The target is asparaginyl-tRNA synthetase from Perkinsus olseni.

Target sequence: MTSLRLITSKTLEVPTLKVQIAAKLANTPLTCENSGSAKVLELFNPSTATAPTARYTGPVLRYISRLHADNSVPDQKSLGQAASIDSWLDFAELELSPVESGLAMLEEHLKTHTFLSGDYFSIADASVVTSLVAGLTSEADL

Starting minibinder: MSESRRRPPRTPDEFVEQVRDALGDFIPDAGWEEMRRRSRGHRPGSLEAWLIPARILLAAQRA

Here is the predicted structure of the unmutated complex.
Amino acid sequence: MTSLRLITSKTLEVPTLKVQIAAKLANTPLTCENSGSAKVLELFNPSTATAPTARYTGPVLRYISRLHADNSVPDQKSLGQAASIDSWLDFAELELSPVESGLAMLEEHLKTHTFLSGDYFSIADASVVTSLVAGLTSEADL
Amino acid sequence: MSESRRRPPRTPDEFVEQVRDALGDFIPDAGWEEMRRRSRGHRPGSLEAWLIPARILLAAQRA
Repeated sequence: MTSLRLITSKTLEVPTLKVQIAAKLANTPLTCENSGSAKVLELFNPSTATAPTARYTGPVLRYISRLHADNSVPDQKSLGQAASIDSWLDFAELELSPVESGLAMLEEHLKTHTFLSGDYFSIADASVVTSLVAGLTSEADL
Repeated sequence: MSESRRRPPRTPDEFVEQVRDALGDFIPDAGWEEMRRRSRGHRPGSLEAWLIPARILLAAQRA
């Protein structure tokens, strides 16, 4: 009945988009609330928790990605694929900031893969694509 | 196509459809037609193919 609450701000538009896509993939309702002063994302469980369940983009994405831990969408990807998705989430936050830093590695990986982890679109792809958007917004001519 | 959960896309159109399943709420319908048109020039999943949805998402974010 209730949705997760994401506290965000104008300066966090790209991180917010990543979380919105992740919540869509997890089929999890999400309400975004703009704070004029927020400098990092904060995620709150449903209702009125007084402390955030997660802070920062990576931990928020990981929390949402783990909401599918039940067997309604069993992880037919091995434990290794779950670790691979986690690794790509970190890649997007650490190696694509700035985007130029990670493009060579990303291009090399995509020579032999269509999607980053597994055979179809996952939260790893959503995070990386959104980071590419951030690079284009910051002056890339791509 | 809808039956194979472990089959990578073999064509640009299949690639776009899998991207649409994930990003459909974030890109208007006109963006999907542009994505299909532009993707036909690139191998599914290449960096060039991925830059197409990134650019279209940027345009939708700014609209």

Every structure and binding outcome here is a computer prediction, not a measurement.

## Candidate 1: F26W

F26W was predicted to be neutral, so the starting design remained the incumbent. F26, in a binder loop, lay against the target's L17, Q20, I21 and K24, and tryptophan reached the same residues. The larger ring found no new partner, while the binder's A54 lost contact with target L132.

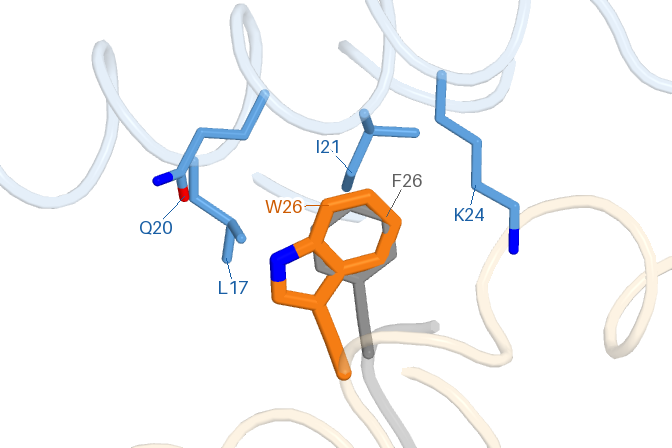
F26W beside target L17, Q20, I21 and K24, with the old side chain in gray, the new one in orange and target residues in blue. The close-ups each come from a single predicted structure, whose polar contacts are dashed; a bond that most other predictions lack is treated as absent in the text.

## Candidate 2: R5W

R5W left predicted binding about the same and was not kept. In the binder's first helix, R5 only grazed target D119 and Y120, and tryptophan grazed just Y120. The binder's L47 also lost contact with target L110. A large hydrophobic group probably offers little where it can hardly reach the target.

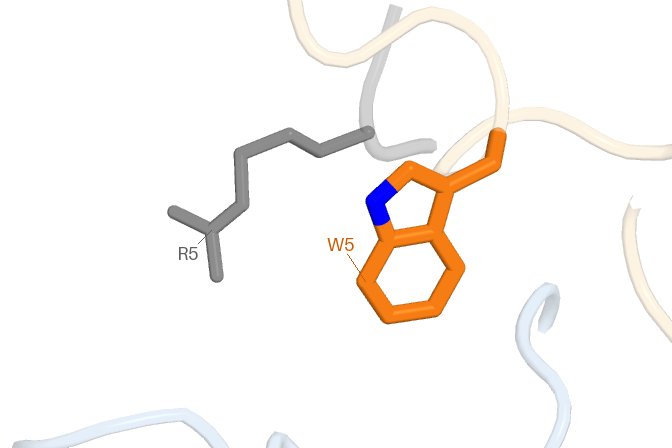
R5W, with the old binder laid onto the new pose and no target residue close enough to draw.

## Candidate 3: R43H

The R43H candidate was predicted to bind worse and was dropped. From a binder loop, R43 had hydrogen-bonded to the backbone of target L110 and rested against K111. Histidine made no steady contact, and the binder's L47 lost its contact with L110. The shorter side chain probably could not span the gap that arginine bridged.

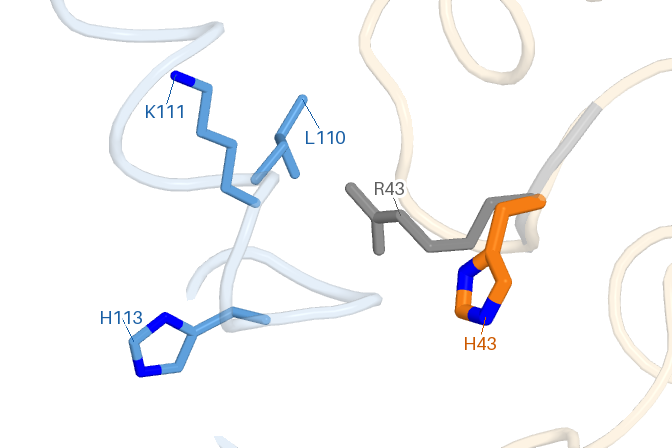
R43H with target L110, K111 and H113.

## Candidate 4: Q61L

With Q61L, predicted binding was stronger, and this candidate became the incumbent. Near the end of binder helix 4, glutamine had brushed target E13, L17 and V133. Leucine brushed only E13 and V133, and the binder's F15 lost contact with target F115. These contacts do not explain the gain, although leucine may suit the partly hydrophobic surroundings or favor the helix.

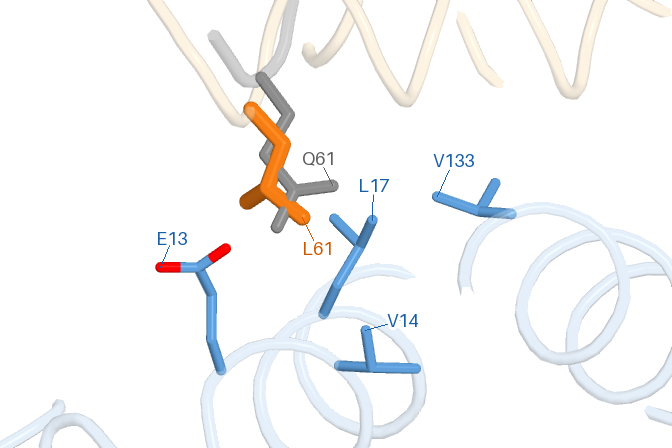
Q61L with target E13, V14, L17 and V133.

## Candidate 5: Q18R

Q18R came out ahead in the prediction and joined Q61L in the incumbent. In binder helix 2, glutamine had leaned on target F115. Arginine kept that contact and added a hydrogen bond to the backbone of target D119. Its length likely let it do both jobs, covering the ring while carrying a hydrogen-bond donor out to the target loop.

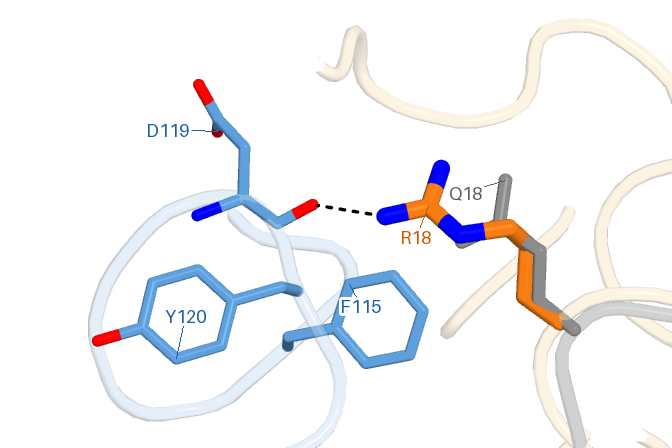
Q18R with target F115, D119 and Y120.

## Candidate 6: W50R

W50R was predicted to be severely deleterious and was discarded. W50, in binder helix 4, had nestled among target L110, F115, F121, D125 and V129 and hydrogen-bonded to the backbone of T114. The arginine variant could not be placed reliably on the target, so its contacts are unknown. A flexible, charged side chain is probably a poor substitute for an aromatic ring in this largely hydrophobic pocket, even with D125 nearby.

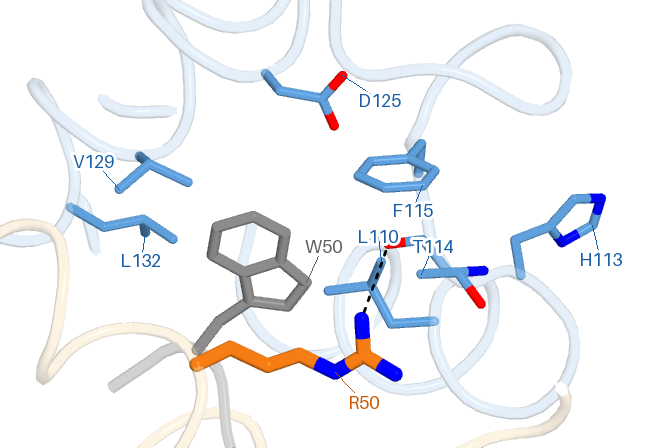
W50R with target L110, H113, T114, F115, D125, V129 and L132.

## Candidate 7: P53L

The prediction favored P53L, which was carried forward alongside Q18R and Q61L. Proline, within binder helix 4, had made no lasting contact, whereas leucine settled against target V129. The binder's V19 also gained contact with target F121, and its L57 with target L17. Leucine probably added hydrophobic coverage, and it may also have steadied the helix by restoring the backbone NH that proline lacks.

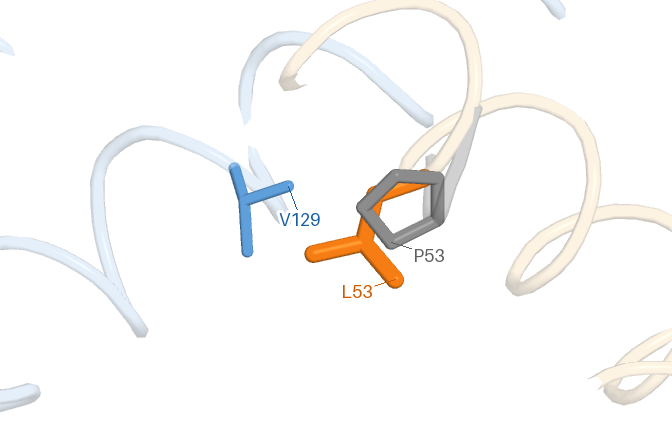
P53L with target V129.

## Candidate 8: L61R

L61R was predicted to be neutral, and leucine stayed. In the incumbent, the binder's L61 now rested against target E13. Arginine formed a salt bridge with E13 and touched target L17, but the binder's R62 lost its own bridge to E13, and its L57 lost contact with L17. The new contacts seem to have merely replaced existing ones, a reminder to check a mutation's neighbors before counting a salt bridge as a gain.

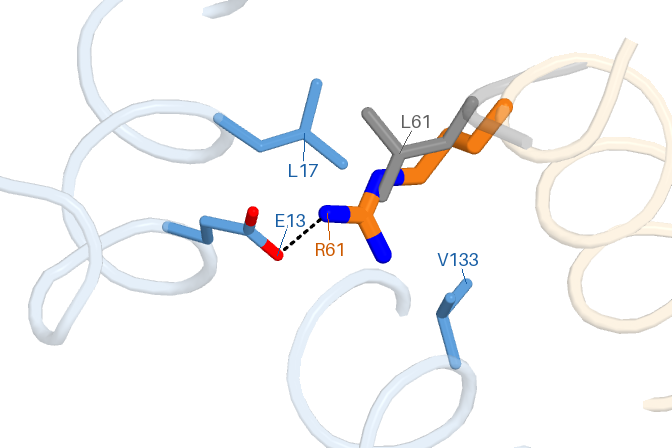
L61R with target E13, L17 and V133.

## Candidate 9: L23H

Predicted binding was far weaker with L23H, and the incumbent stood. L23, in binder helix 2, had contacted both I21 and F121 of the target, but histidine kept only F121. The backbone hydrogen bonds from binder D21 and A22 to target K24 disappeared, as did the contact between binder L57 and target L17. A polar ring probably fitted this hydrophobic spot badly and unsettled the surrounding interface.

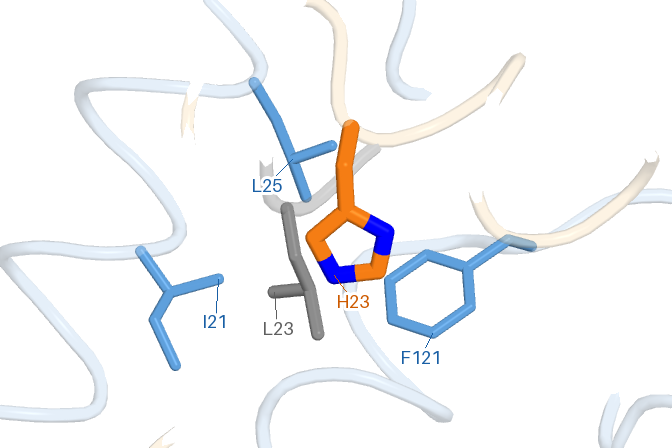
L23H with target I21, L25 and F121.

## Candidate 10: F26L

F26L came out behind in the prediction and was set aside. Leucine in this binder loop still touched target I21 and K24 but no longer reached L17 or Q20. The backbone hydrogen bonds from binder D21 and A22 to K24 were lost too. Since tryptophan had been tolerated here, the site appears to need the breadth of an aromatic ring as well as hydrophobicity.

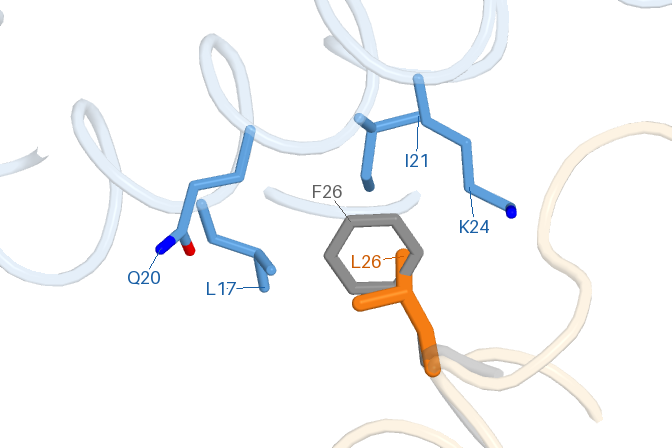
F26L with target L17, Q20, I21 and K24.

## Candidate 11: V19Q

The V19Q candidate was predicted to bind much worse and went no further. In binder helix 2, valine and glutamine both touched target F121, and the only contact lost was between binder P8 and target D119. That seems too little to explain so large a drop. One possibility is that burying a polar amide beside F121 was costly or disturbed the binder's own core.

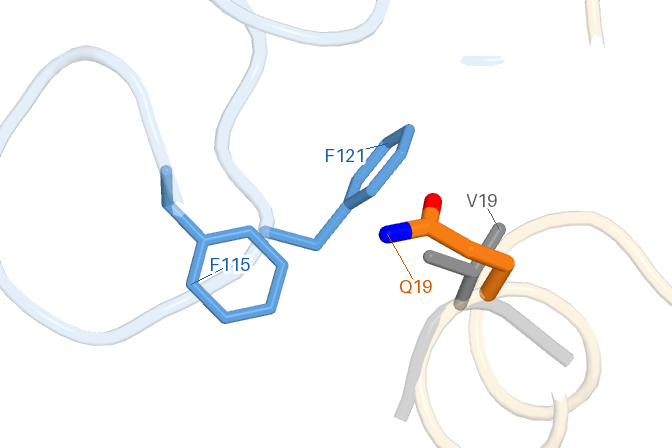
V19Q with target F115 and F121.

## Candidate 12: G24P

G24P was predicted to be harmful, so glycine was retained. In the loop after binder helix 2, glycine had hardly touched target K24, while proline pressed against it. However, binder D21 and A22 lost their backbone hydrogen bonds to that lysine, and binder L57 lost contact with target L17. Glycine can adopt backbone angles closed to proline, so the mutation may have bent the turn out of shape.

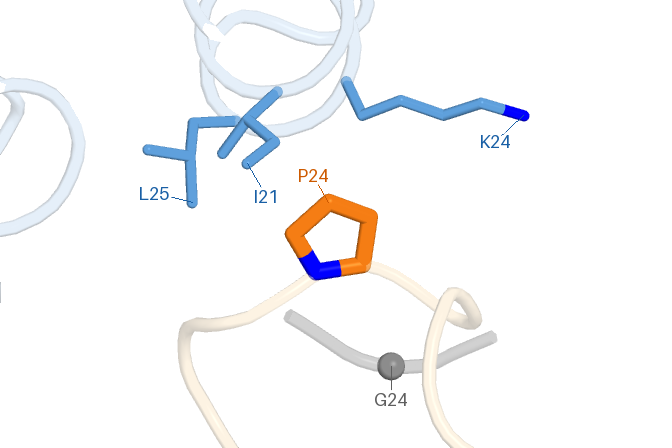
G24P with target I21, K24 and L25.

## Candidate 13: L51P

L51P fell far behind the incumbent in the prediction and was not adopted. L51, in binder helix 4, had lain against target L132, and with proline there was no trustworthy model of the complex. Proline likely disrupted the helix right beside W50, besides removing a hydrophobic side chain. This is consistent with the predicted benefit of removing proline from position 53.

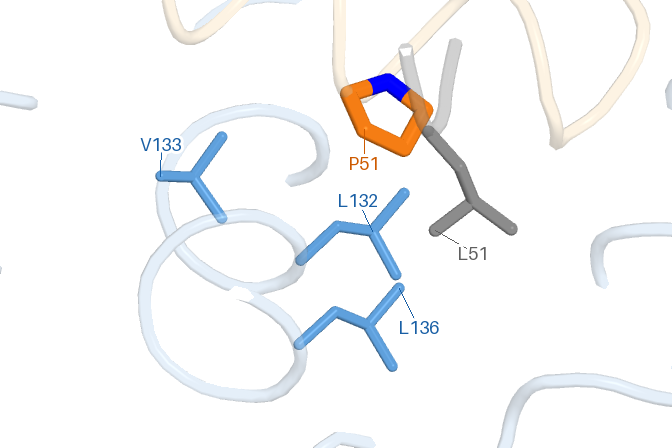
L51P with target L132, V133 and L136.

## Candidate 14: W50Y

W50Y was predicted to be harmless but no improvement, and tryptophan stayed. Tyrosine kept the contacts with target L110, D125 and V129 and the hydrogen bond to the T114 backbone. It gave up F115 and F121 but added a hydrogen bond to D125. Meanwhile, binder L53 reached target F121, and binder P8 lost target D119. These changes may have balanced out. Taken with W50R, the result suggests that the pocket suits an aromatic ring able to donate a hydrogen bond.

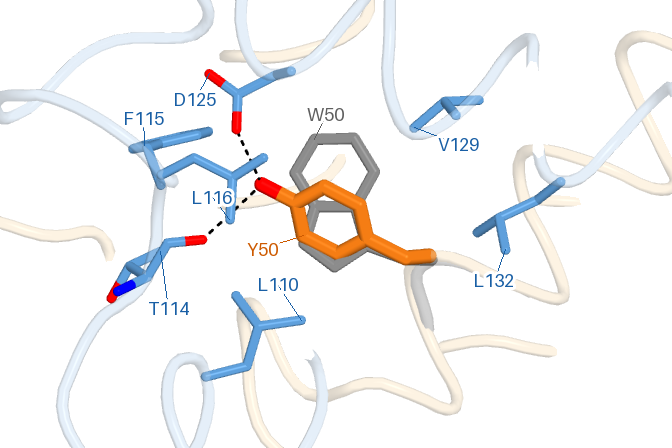
W50Y with target L110, T114, F115, L116, D125, V129 and L132.

## Candidate 15: M35F

Predicted binding was essentially unchanged by M35F, which was not taken up. Neither methionine nor phenylalanine at this position in binder helix 3 made steady contact with the target. The binder apparently accommodated the swap without consequence for the interface.

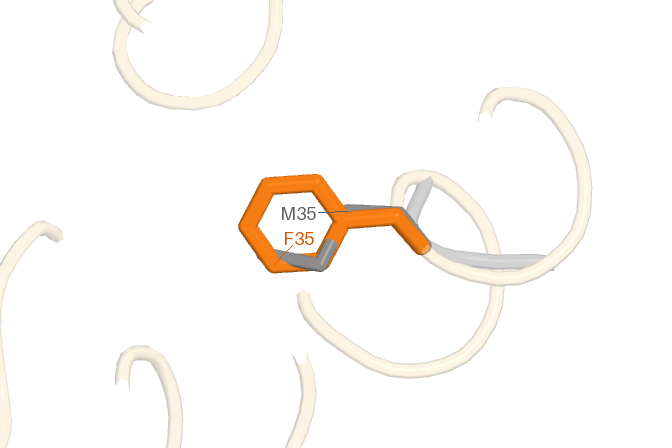
M35F, with no target residue near enough to draw.

## Candidate 16: R5E

R5E was predicted to be neutral, leaving the incumbent in place. Neither side chain in the binder's first helix held any lasting contact with the target. With both tryptophan and a charge reversal tolerated, position 5 probably contributes little to the interface.

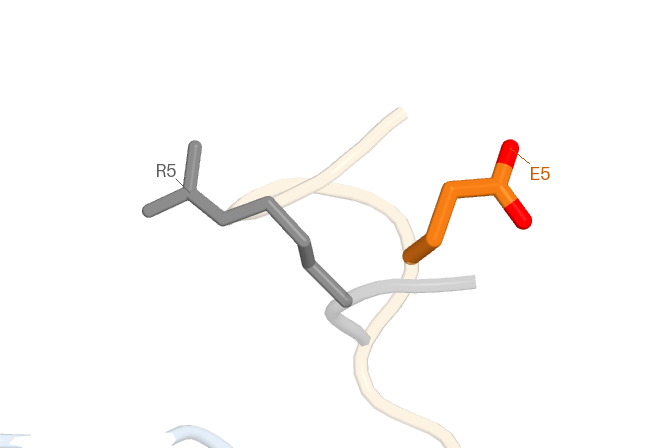
R5E, with the old binder overlaid on the new pose and no target residue within drawing range.

## The final design

The best design carried Q18R+P53L+Q61L and was predicted to bind far better than the starting minibinder, with a confidently modelled interface.

Final sequence: MSESRRRPPRTPDEFVERVRDALGDFIPDAGWEEMRRRSRGHRPGSLEAWLILARILLAALRA

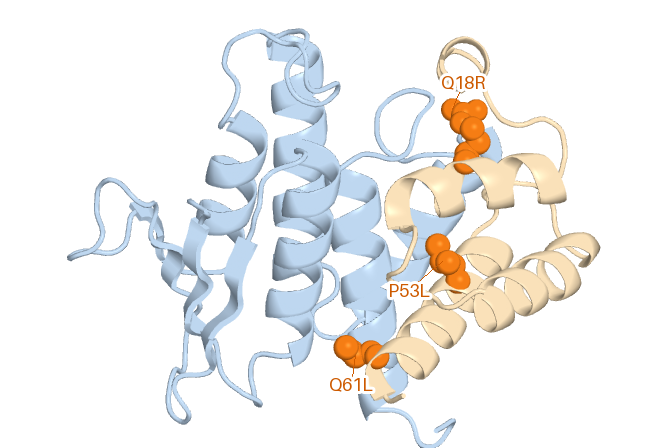
The whole final complex, with the target in pale blue, the binder in pale orange and the side chains that differ from the start as orange spheres.

## What this target wants

The predictions favor a largely hydrophobic interface carried by binder helices 2 and 4. In helix 4, position 50 suits tryptophan or tyrosine, filling the pocket around target L110, D125 and V129 and hydrogen-bonding to the T114 backbone. Leucines at binder positions 47, 51, 53, 57 and 58 extend the coverage across target residues including L106, L132, V133 and L136, though only 51 and 53 were varied. On the helix 2 side, the predictions favor nonpolar residues at 19 and 23 against target F121 and I21, and an aromatic ring at 26 spanning target L17 to K24.

At the edges, arginines at binder positions 18 and 43 are favored, reaching the target backbone at D119 and L110. Position 61, beside target E13, does about equally well with leucine or arginine, while positions 5 and 35 offered no predicted gain.

The predictions argue against polar replacements at 19 and 23, arginine at 50, and shorter side chains at 26 or 43. They also disfavor proline within helix 4 or in place of the binder's G24.